Q: The target is a sugar ABC transporter permease from unclassified Cyanobacteriota: MKVTISLNDPDLSDEALQRYVEALVPQVKEVDGVEDATLVPFNQALAVAGMTPKSVGGFLIGAMQAEVNFENIGKLWNFLKDRLANKSLEAAFEAPDGRKFTGKANNQEDFEFLMQQAEEFFKA

The starting binder is a nanobody, numbered sequentially along its chain: QVQLVESGGGLVQAGGSLRLSCAASGATFYIYSVTWFRQAPGKEREFVAAVKIDEGKPTYLPSVKGRFTISRDNAKNTVYLQMSSLKPEDTAVYYCGGLFRPPNGPHEVTFYWGQGTQVTVSS

A model of the two together, with the target as the first chain:
């Protein structure tokens, strides 16, 4: 399962937000069941979707992508929830069978509900 | 863009009734599921009721079962929460959250939040 997380924090500069995400990527790689984690290259950005993407060093600002076994997605969720406090996020999940779930969370409580909805969607 | 708009909140005396609406607007979408939840000041967000389009059978928080009824009108992209026998402990901001499937997307859903509607039950 591929998971893409895009963070937003209006109190951080683009550079500070990117440094925050850069520090998270190696920690996400150490989460049990995570096979890989990277920054998101700018050429994969949502330019086709009509958004105004920003980049630092060729990467989409505030974004990371991970490959996770679905049975371990809860471990990634538990790792992230305490580290995403005070930030809004957009999450995208893509299962190997082609099913996709996207959603936005404006705080930690929204994030918890969003993850529950994703788990229910993929169990079906 | 899809927007979820709750309405139907207000002030009501204990024992009274209200009907909340959760209406989807924007581009054409199909409702996959809708969940109602509520949050009172200083309390955690609480599940109230949910319905999936394909399952048909709603689920309820035990404390509201028999008093609240969730229903849907897919032609209008609207879900309702009929609340009866209201108690002061039902006072909260009520939110709807929904999974929506775009018409041209294969097995793709997006989760959207409403802004909330206040329900106040006086004793």
């Amino acid at each position: 399962m591929k998971v893409t997380i895009s963070l937003n924090d209006p109190d951080l500069s683009d550079e500070a937000l990117q440094r925050y995400v850069e520090a998270l990527v190696p920690q996400v790689k150490e989460v049990d069941g995570v096979e890989d984690a990277t920054l998101v290259p700018f050429n994969q950005a949502l330019a086709v979707a009509g958004m105004t993407p920003k980049s630092v060093g060729g990467f989409l600002i505030g974004a990371m992508q991970a490959e996770v076994n679905f049975e371990n997605i809860g471990k990634l969720w538990n790792f992230l929830k305490d580290r995403l406090a005070n930030k809004s996020l957009e999450a995208a999940f893509e299962a190997p069978d082609g099913r996709k779930f996207t959603g936005k969370a404006n705080n930690q409580e929204d994030f918890e509900f969003l993850m529950q909805q994703a788990e229910e969607f993929f169990k079906a | 863009q899809v927007q979820l708009v709750e309405s139907g909140g207000g002030l009501v005396q204990a024992g009274g009734s209200l009907r909340l609406s959760c209406a989807a607007s924007g581009a054409t979408f199909y409702i996959y599921s809708v969940t109602w939840f509520r949050q009172a000041p200083g309390k955690e967000r609480e599940f109230v009721a949910a319905v999936k389009i394909d399952e048909g059978k709603p689920t309820y928080l035990p404390s509201v079962k028999g008093r609240f009824t969730i229903s849907r009108d897919n032609a209008k992209n609207t879900v309702y929460l009929q609340m009866s026998s209201l108690k002061p402990e039902d006072t909260a901001v009520y939110y709807c959250g929904g999974l929506f499937r775009p018409p041209n997307g294969p097995h793709e859903v997006t989760f959207y939040w409403g802004q909330g509607t206040q329900v106040t039950v006086s004793s």

A: All structures and outcomes here are computed predictions, and none has been measured experimentally.

Q: Would S33P, V109M and F111Y, made together in the binder, count as affinity maturation?

A: No, they sharply erode predicted affinity. In the starting binder, V109 and F111 of CDR3 form backbone hydrogen bonds with a target strand, V109 with K100 and T102, and F111 with T102. Both side chains rest on target F101, while binder S33 only grazes target Q117. The variant has no reliable bound pose, so the blame cannot be assigned to one swap. The start remains the working design.

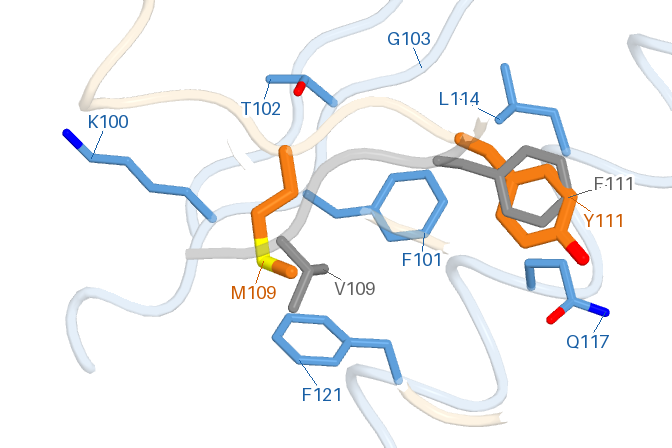
Binder V109M and F111Y are overlaid on the earlier pose near target F101, T102 and F121, with old side chains gray, new ones orange and target residues blue. Throughout, dashed lines are the polar contacts of just the one model drawn; some don't hold up in repeat predictions, and the text doesn't count them.

Q: Does L99P push the binder's affinity up or down?

A: Far down, by prediction. Binder L99 in CDR3 lies against target F101, and with proline the complex cannot be modelled with confidence. Proline has less reach and restricts the backbone, so it may both remove that contact and distort the base of the loop.

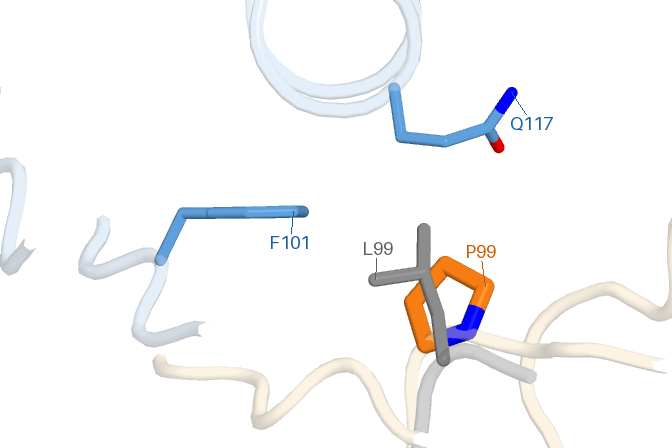
Binder L99P is shown with target F101 and Q117.

Q: Would ordering G105D with H107R give me a better binder than I have now?

A: Yes, a better one is predicted, and it becomes the working design. Binder R107 keeps histidine's contact with target R99 and its backbone bond to K100, adding contact with G98 and a hydrogen bond to the D97 backbone. Binder D105 brushes target K100, where glycine had no lasting contact. These additions seem to outweigh binder W113 losing its contacts with target K104 and F113, though neither swap is tested alone.

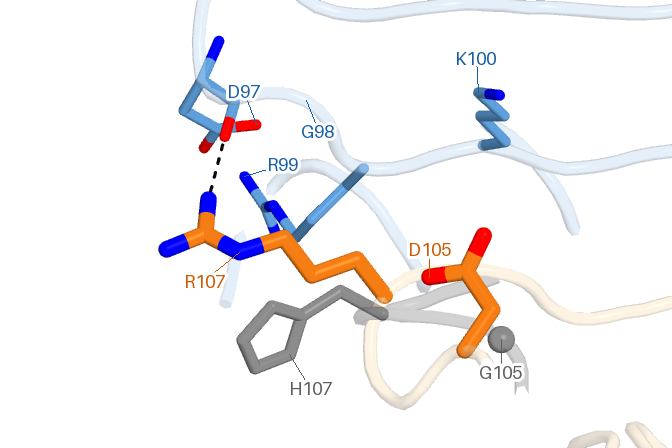
Binder H107R and G105D appear beside target D97, G98, R99 and K100.

Q: Is Y32F with T110N likely to harm binding?

A: Yes, the predicted harm is large. Binder Y32 in CDR1 leans on target F121, and binder T110 hydrogen-bonds to target T102. The swaps remove the tyrosine hydroxyl and replace a strand-favoring threonine with asparagine. Either could matter, but no trustworthy pose emerges to tell them apart.

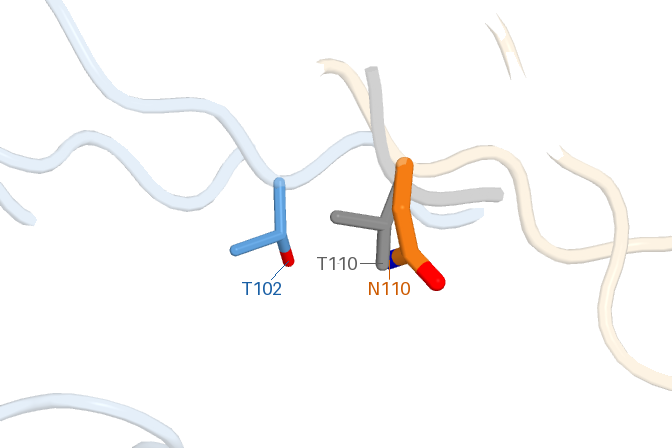
Binder T110N is drawn with target T102.

Q: Would L99I be considered an affinity-maturing swap?

A: No, it erodes modelled affinity. In the working design, binder L99 touches both F101 and F121 of the target, whereas isoleucine reaches only F101. The two are similarly hydrophobic, so shape probably matters here: isoleucine branches nearer the backbone and seems less able to span both rings.

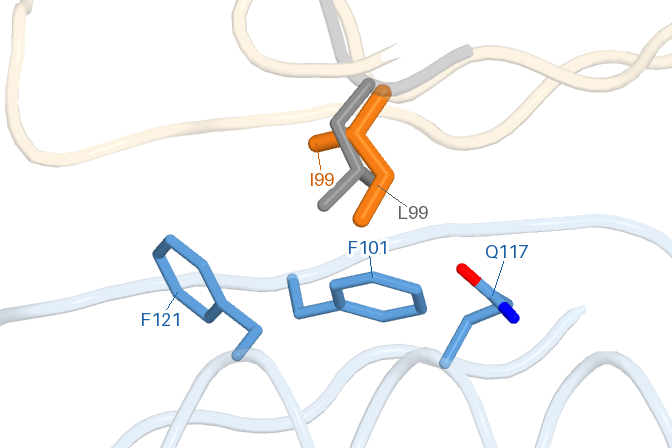
Binder L99I is shown among target F101, Q117 and F121.

Q: Which way do R107Y, E108D and F111N move affinity?

A: Steeply down in the prediction, with no dependable pose. Binder R107 and E108 normally lie along the target from D97 to K100, while binder F111 nestles among target F101, F113, L114 and Q117. Putting a small polar asparagine in that mostly hydrophobic patch is a plausible cause, but the other swaps may contribute.

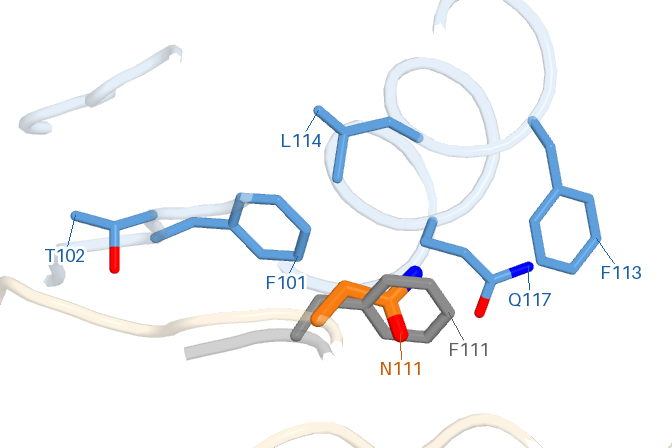
Binder F111N is overlaid on the earlier pose near target F101, F113, L114 and Q117.

Q: Would I get a better binder by ordering T110E?

A: No, a worse one is expected. Binder T110 hydrogen-bonds to target T102, and glutamate hardly meets that residue. Binder W113 regains contact with target F113, but that does not make up the difference. A short hydroxyl side chain seems better suited to reaching across the paired strands than a long, charged one.

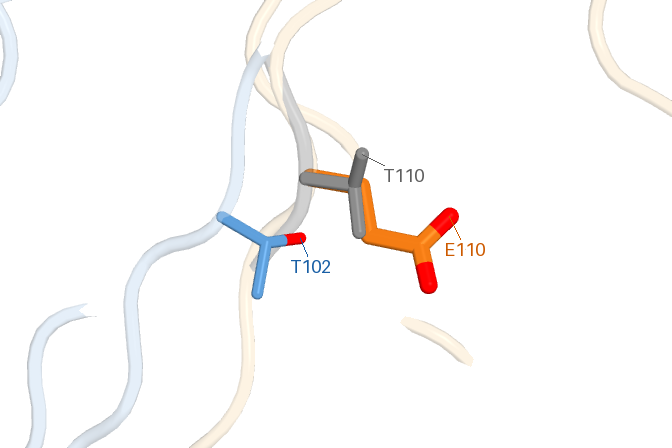
Binder T110E appears next to target T102.

Q: Are T110V and F111Y together likely to hurt binding?

A: Yes, severely, according to the prediction, which finds no convincing pose. Valine keeps the shape of binder T110 but lacks a hydroxyl to bond with target T102. Tyrosine adds a hydroxyl to binder F111, whose ring sits against target F101, F113 and L114. Both designs containing F111Y so far fare badly, which casts suspicion on it without isolating it.

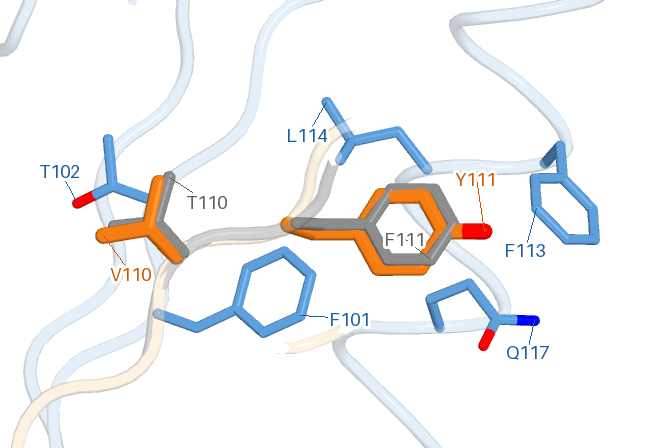
Binder F111Y and T110V are shown with target F101, T102, F113 and L114.

Q: Does L99Y with E108Q mature affinity?

A: No, computed affinity erodes greatly. Binder Y99 hydrogen-bonds to target Q117 but gives up leucine's packing against F101 and F121, and binder Y32 also loses target F121. Binder Q108 lies against target K100 just as glutamate does. The contacts therefore point toward position 99, where a polar bond may be a poor trade for hydrophobic packing.

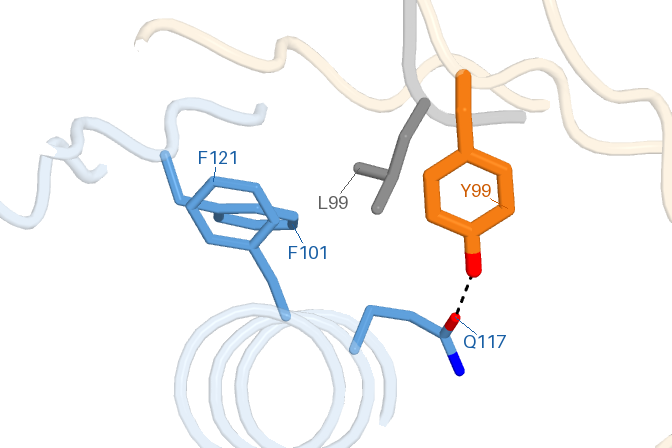
Binder L99Y is drawn with target F101, Q117 and F121.

Q: Does F111W send affinity up or down?

A: Neither direction, it seems from the prediction. Binder W111 keeps the backbone bond to target T102 and the contacts with L114 and Q117, but loses F101 and F113. Elsewhere, binder W113 gains a bond to the target K104 backbone, while binder Q39 loses its bond to target E109. The gains and losses may cancel, and the working design keeps F111.

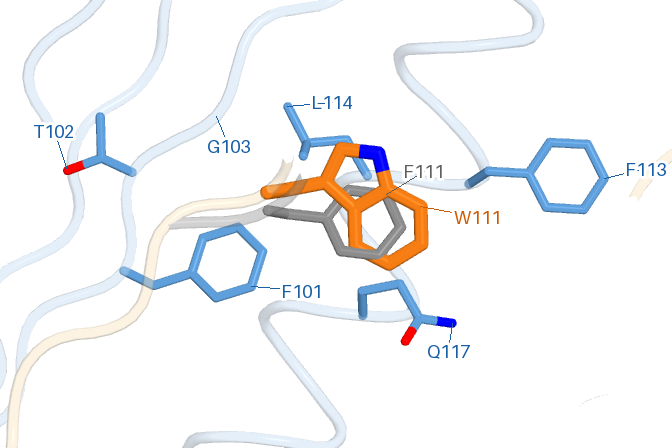
Binder F111W is shown among target F101, T102, F113, L114 and Q117.

Q: Would ordering E108L improve on the binder I have now?

A: Yes, it is predicted to be a better binder, and the swap joins the working design. Both glutamate and leucine at binder position 108 rest against target K100, but with leucine, binder D105 forms a salt bridge to that lysine. Leucine may suit the hydrocarbon stem of the lysine while leaving its charged tip to the aspartate.

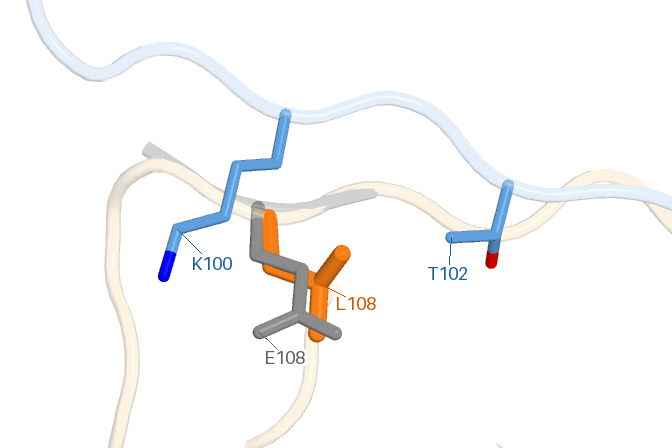
Binder E108L appears beside target K100 and T102.

Q: Is the combination of L99F, D105Y and V109D likely to be harmful?

A: Yes, it is predicted to be very harmful, and no credible pose is found. Tyrosine cannot keep the salt bridge from binder D105 to target K100. Binder L99 and V109 both contact target F101 and F121, so the other swaps bring extra bulk and a negative charge to an aromatic patch. Any of the three could contribute.

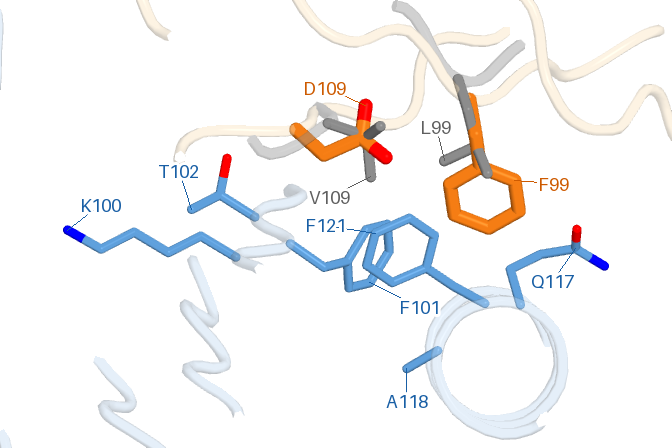
Binder V109D and L99F are shown with target K100, F101, T102 and F121.

Q: Would L99F alone be affinity-maturing?

A: No, even alone it erodes predicted affinity heavily. Binder F99 touches target F101 and Q117, in place of leucine's F101 and F121. Its neighbors suffer too: binder Y32 loses target F121, and binder V109 loses target F101. The ring probably crowds a cluster that fits together around leucine.

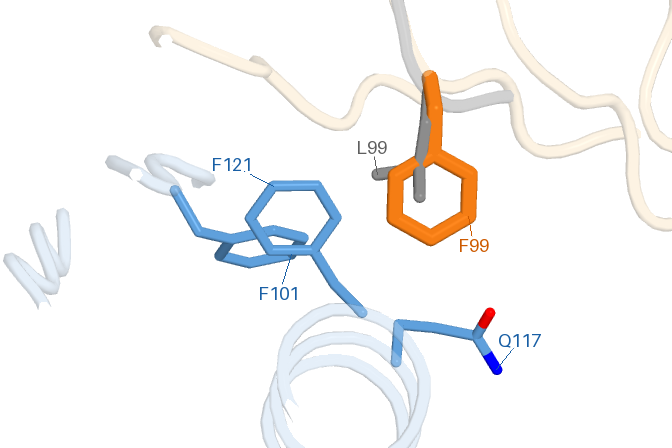
Binder L99F is drawn near target F101, Q117 and F121.

Q: Do Y32W and L99W raise affinity or lower it?

A: They lower it greatly, as modelled. Binder W99 keeps contact with target F101 and F121, reaches E120 and hydrogen-bonds to Q117, but binder W32 only skims target F121, which tyrosine packs against. The contacts do not readily explain so large a drop, although two bulky rings may be hard to accommodate together.

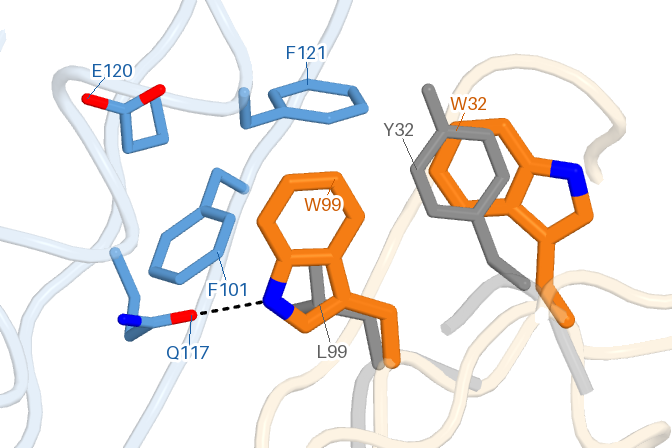
Binder L99W and Y32W appear with target F101, Q117, E120 and F121.

Q: Would a design with Y32I and D105R be a better binder to order?

A: No, a much worse one is predicted. Binder I32 loses tyrosine's hold on target F121, and binder R105 puts a positive charge near target K100 where there was a salt bridge. Lost packing and repulsion could both contribute, and a new contact between binder T35 and target F113 does not rescue the design.

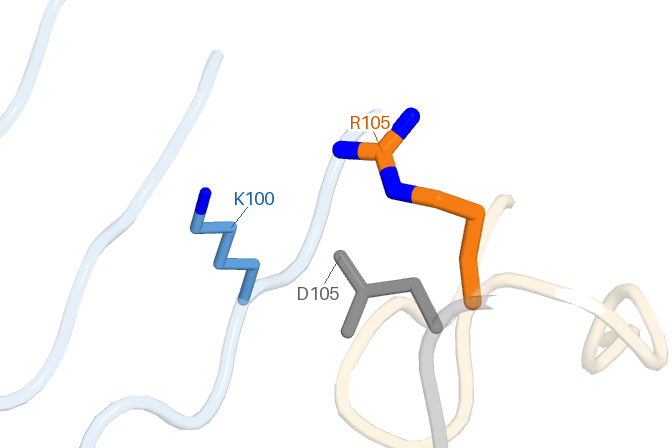
Binder D105R is shown beside target K100.

Q: Are I53W, P58T and R107L likely to damage binding?

A: No, they are predicted to help, and all three enter the working design. Binder L107 gives up arginine's bond to the target D97 backbone, but keeps the G98 contact and the backbone bond to K100. It also packs against target R99, which R107 no longer does in the preceding working design. Leucine may be a more comfortable neighbor for that positive residue. Binder positions 53 and 58, in CDR2, make no persistent target contact before or after, though indirect effects remain possible.

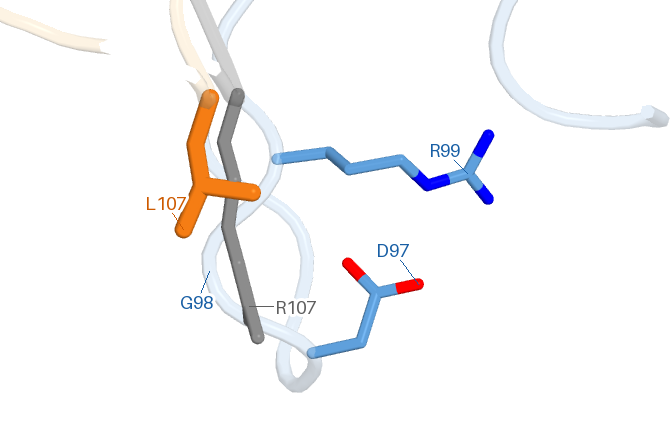
Binder R107L is drawn with target D97, G98 and R99.

Q: Would T28G, K57S and P102D amount to affinity maturation?

A: No, predicted affinity stays about flat. These binder positions, in CDR1, CDR2 and CDR3 respectively, have no stable contact with the target in either form, which probably explains the tolerance. Binder R45 loses its contact with target F113 at little apparent cost. The swaps are not carried forward.

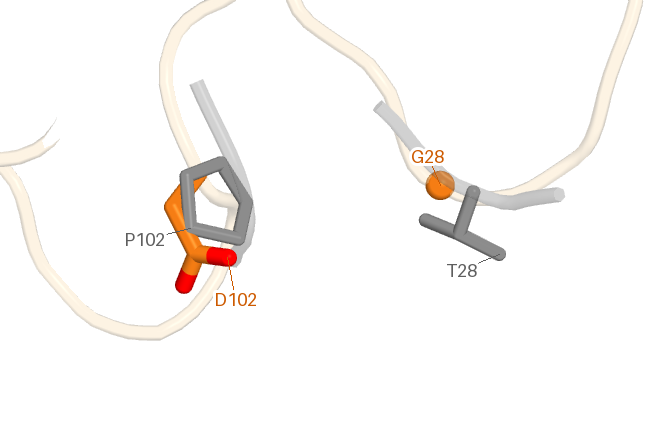
Binder T28G and P102D are shown, with no target residue near enough to draw.

Q: Does L108V push affinity up or down?

A: Down, by prediction, so leucine stays. Binder V108 still touches target K100, but the salt bridge from binder D105 to that lysine disappears, as does the contact between binder F111 and target F113. A close approach of like charges, binder E44 and target E112, also goes away without offsetting the loss. Leucine's longer reach may help hold the lysine and the loop in position.

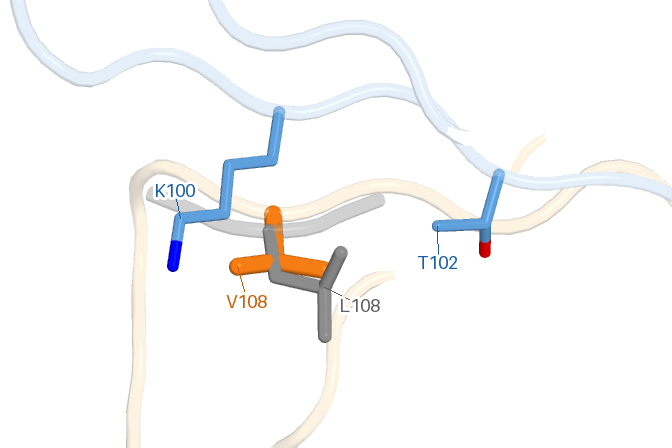
Binder L108V appears with target K100 and T102.

Q: Which design is best overall?

A: The one carrying I53W, P58T, G105D, H107L and E108L, with position 107 reached by way of arginine. It is predicted to bind far better than the start, and its interface is modelled with confidence. Its sequence is: QVQLVESGGGLVQAGGSLRLSCAASGATFYIYSVTWFRQAPGKEREFVAAVKWDEGKTTYLPSVKGRFTISRDNAKNTVYLQMSSLKPEDTAVYYCGGLFRPPNDPLLVTFYWGQGTQVTVSS

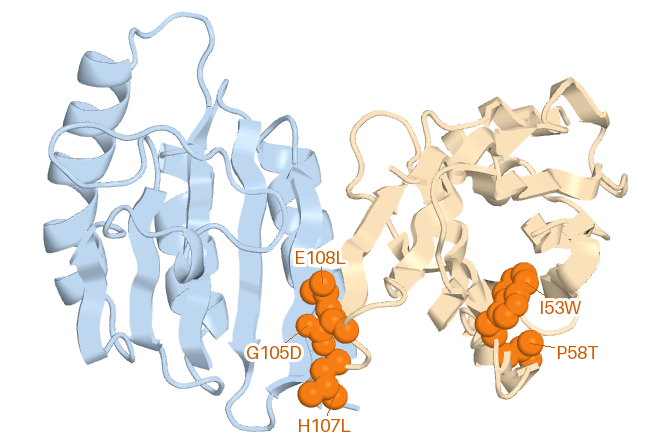
The whole final complex is shown with the target pale blue, the binder pale orange and the side chains that differ from the start as orange spheres.

Q: What does this target want from a binder?

A: The predictions favor a CDR3 that pairs with the target's strand, using the backbone of binder positions 107, 109 and 111 to bond with target K100 and T102. Along that strand, they favor leucine at binder 108 and aspartate at 105 around target K100, and threonine at binder 110 opposite target T102. Leucine at binder 107 fits beside target G98 and R99, although its benefit is seen only alongside other swaps.

Next to the strand, the predictions favor closely fitted hydrophobic side chains. Binder Y32, L99 and V109 together cover target F101 and F121, while binder F111 meets target F101, F113, L114 and Q117, with tryptophan tolerated in its place. The framework adds contacts to a target helix, none probed by a swap: binder F37 and W113 lie against target F113, binder Q39 bonds to target E109, and binder R45 pairs with target D110.

The clearest things to avoid are proline, isoleucine or an aromatic ring at binder 99, glutamate at 110 and valine at 108. Designs with a positive charge at binder 105, aspartate or methionine at 109, asparagine or tyrosine at 111, or a replacement for Y32 are also predicted to bind much more weakly, but that evidence comes only from combined swaps.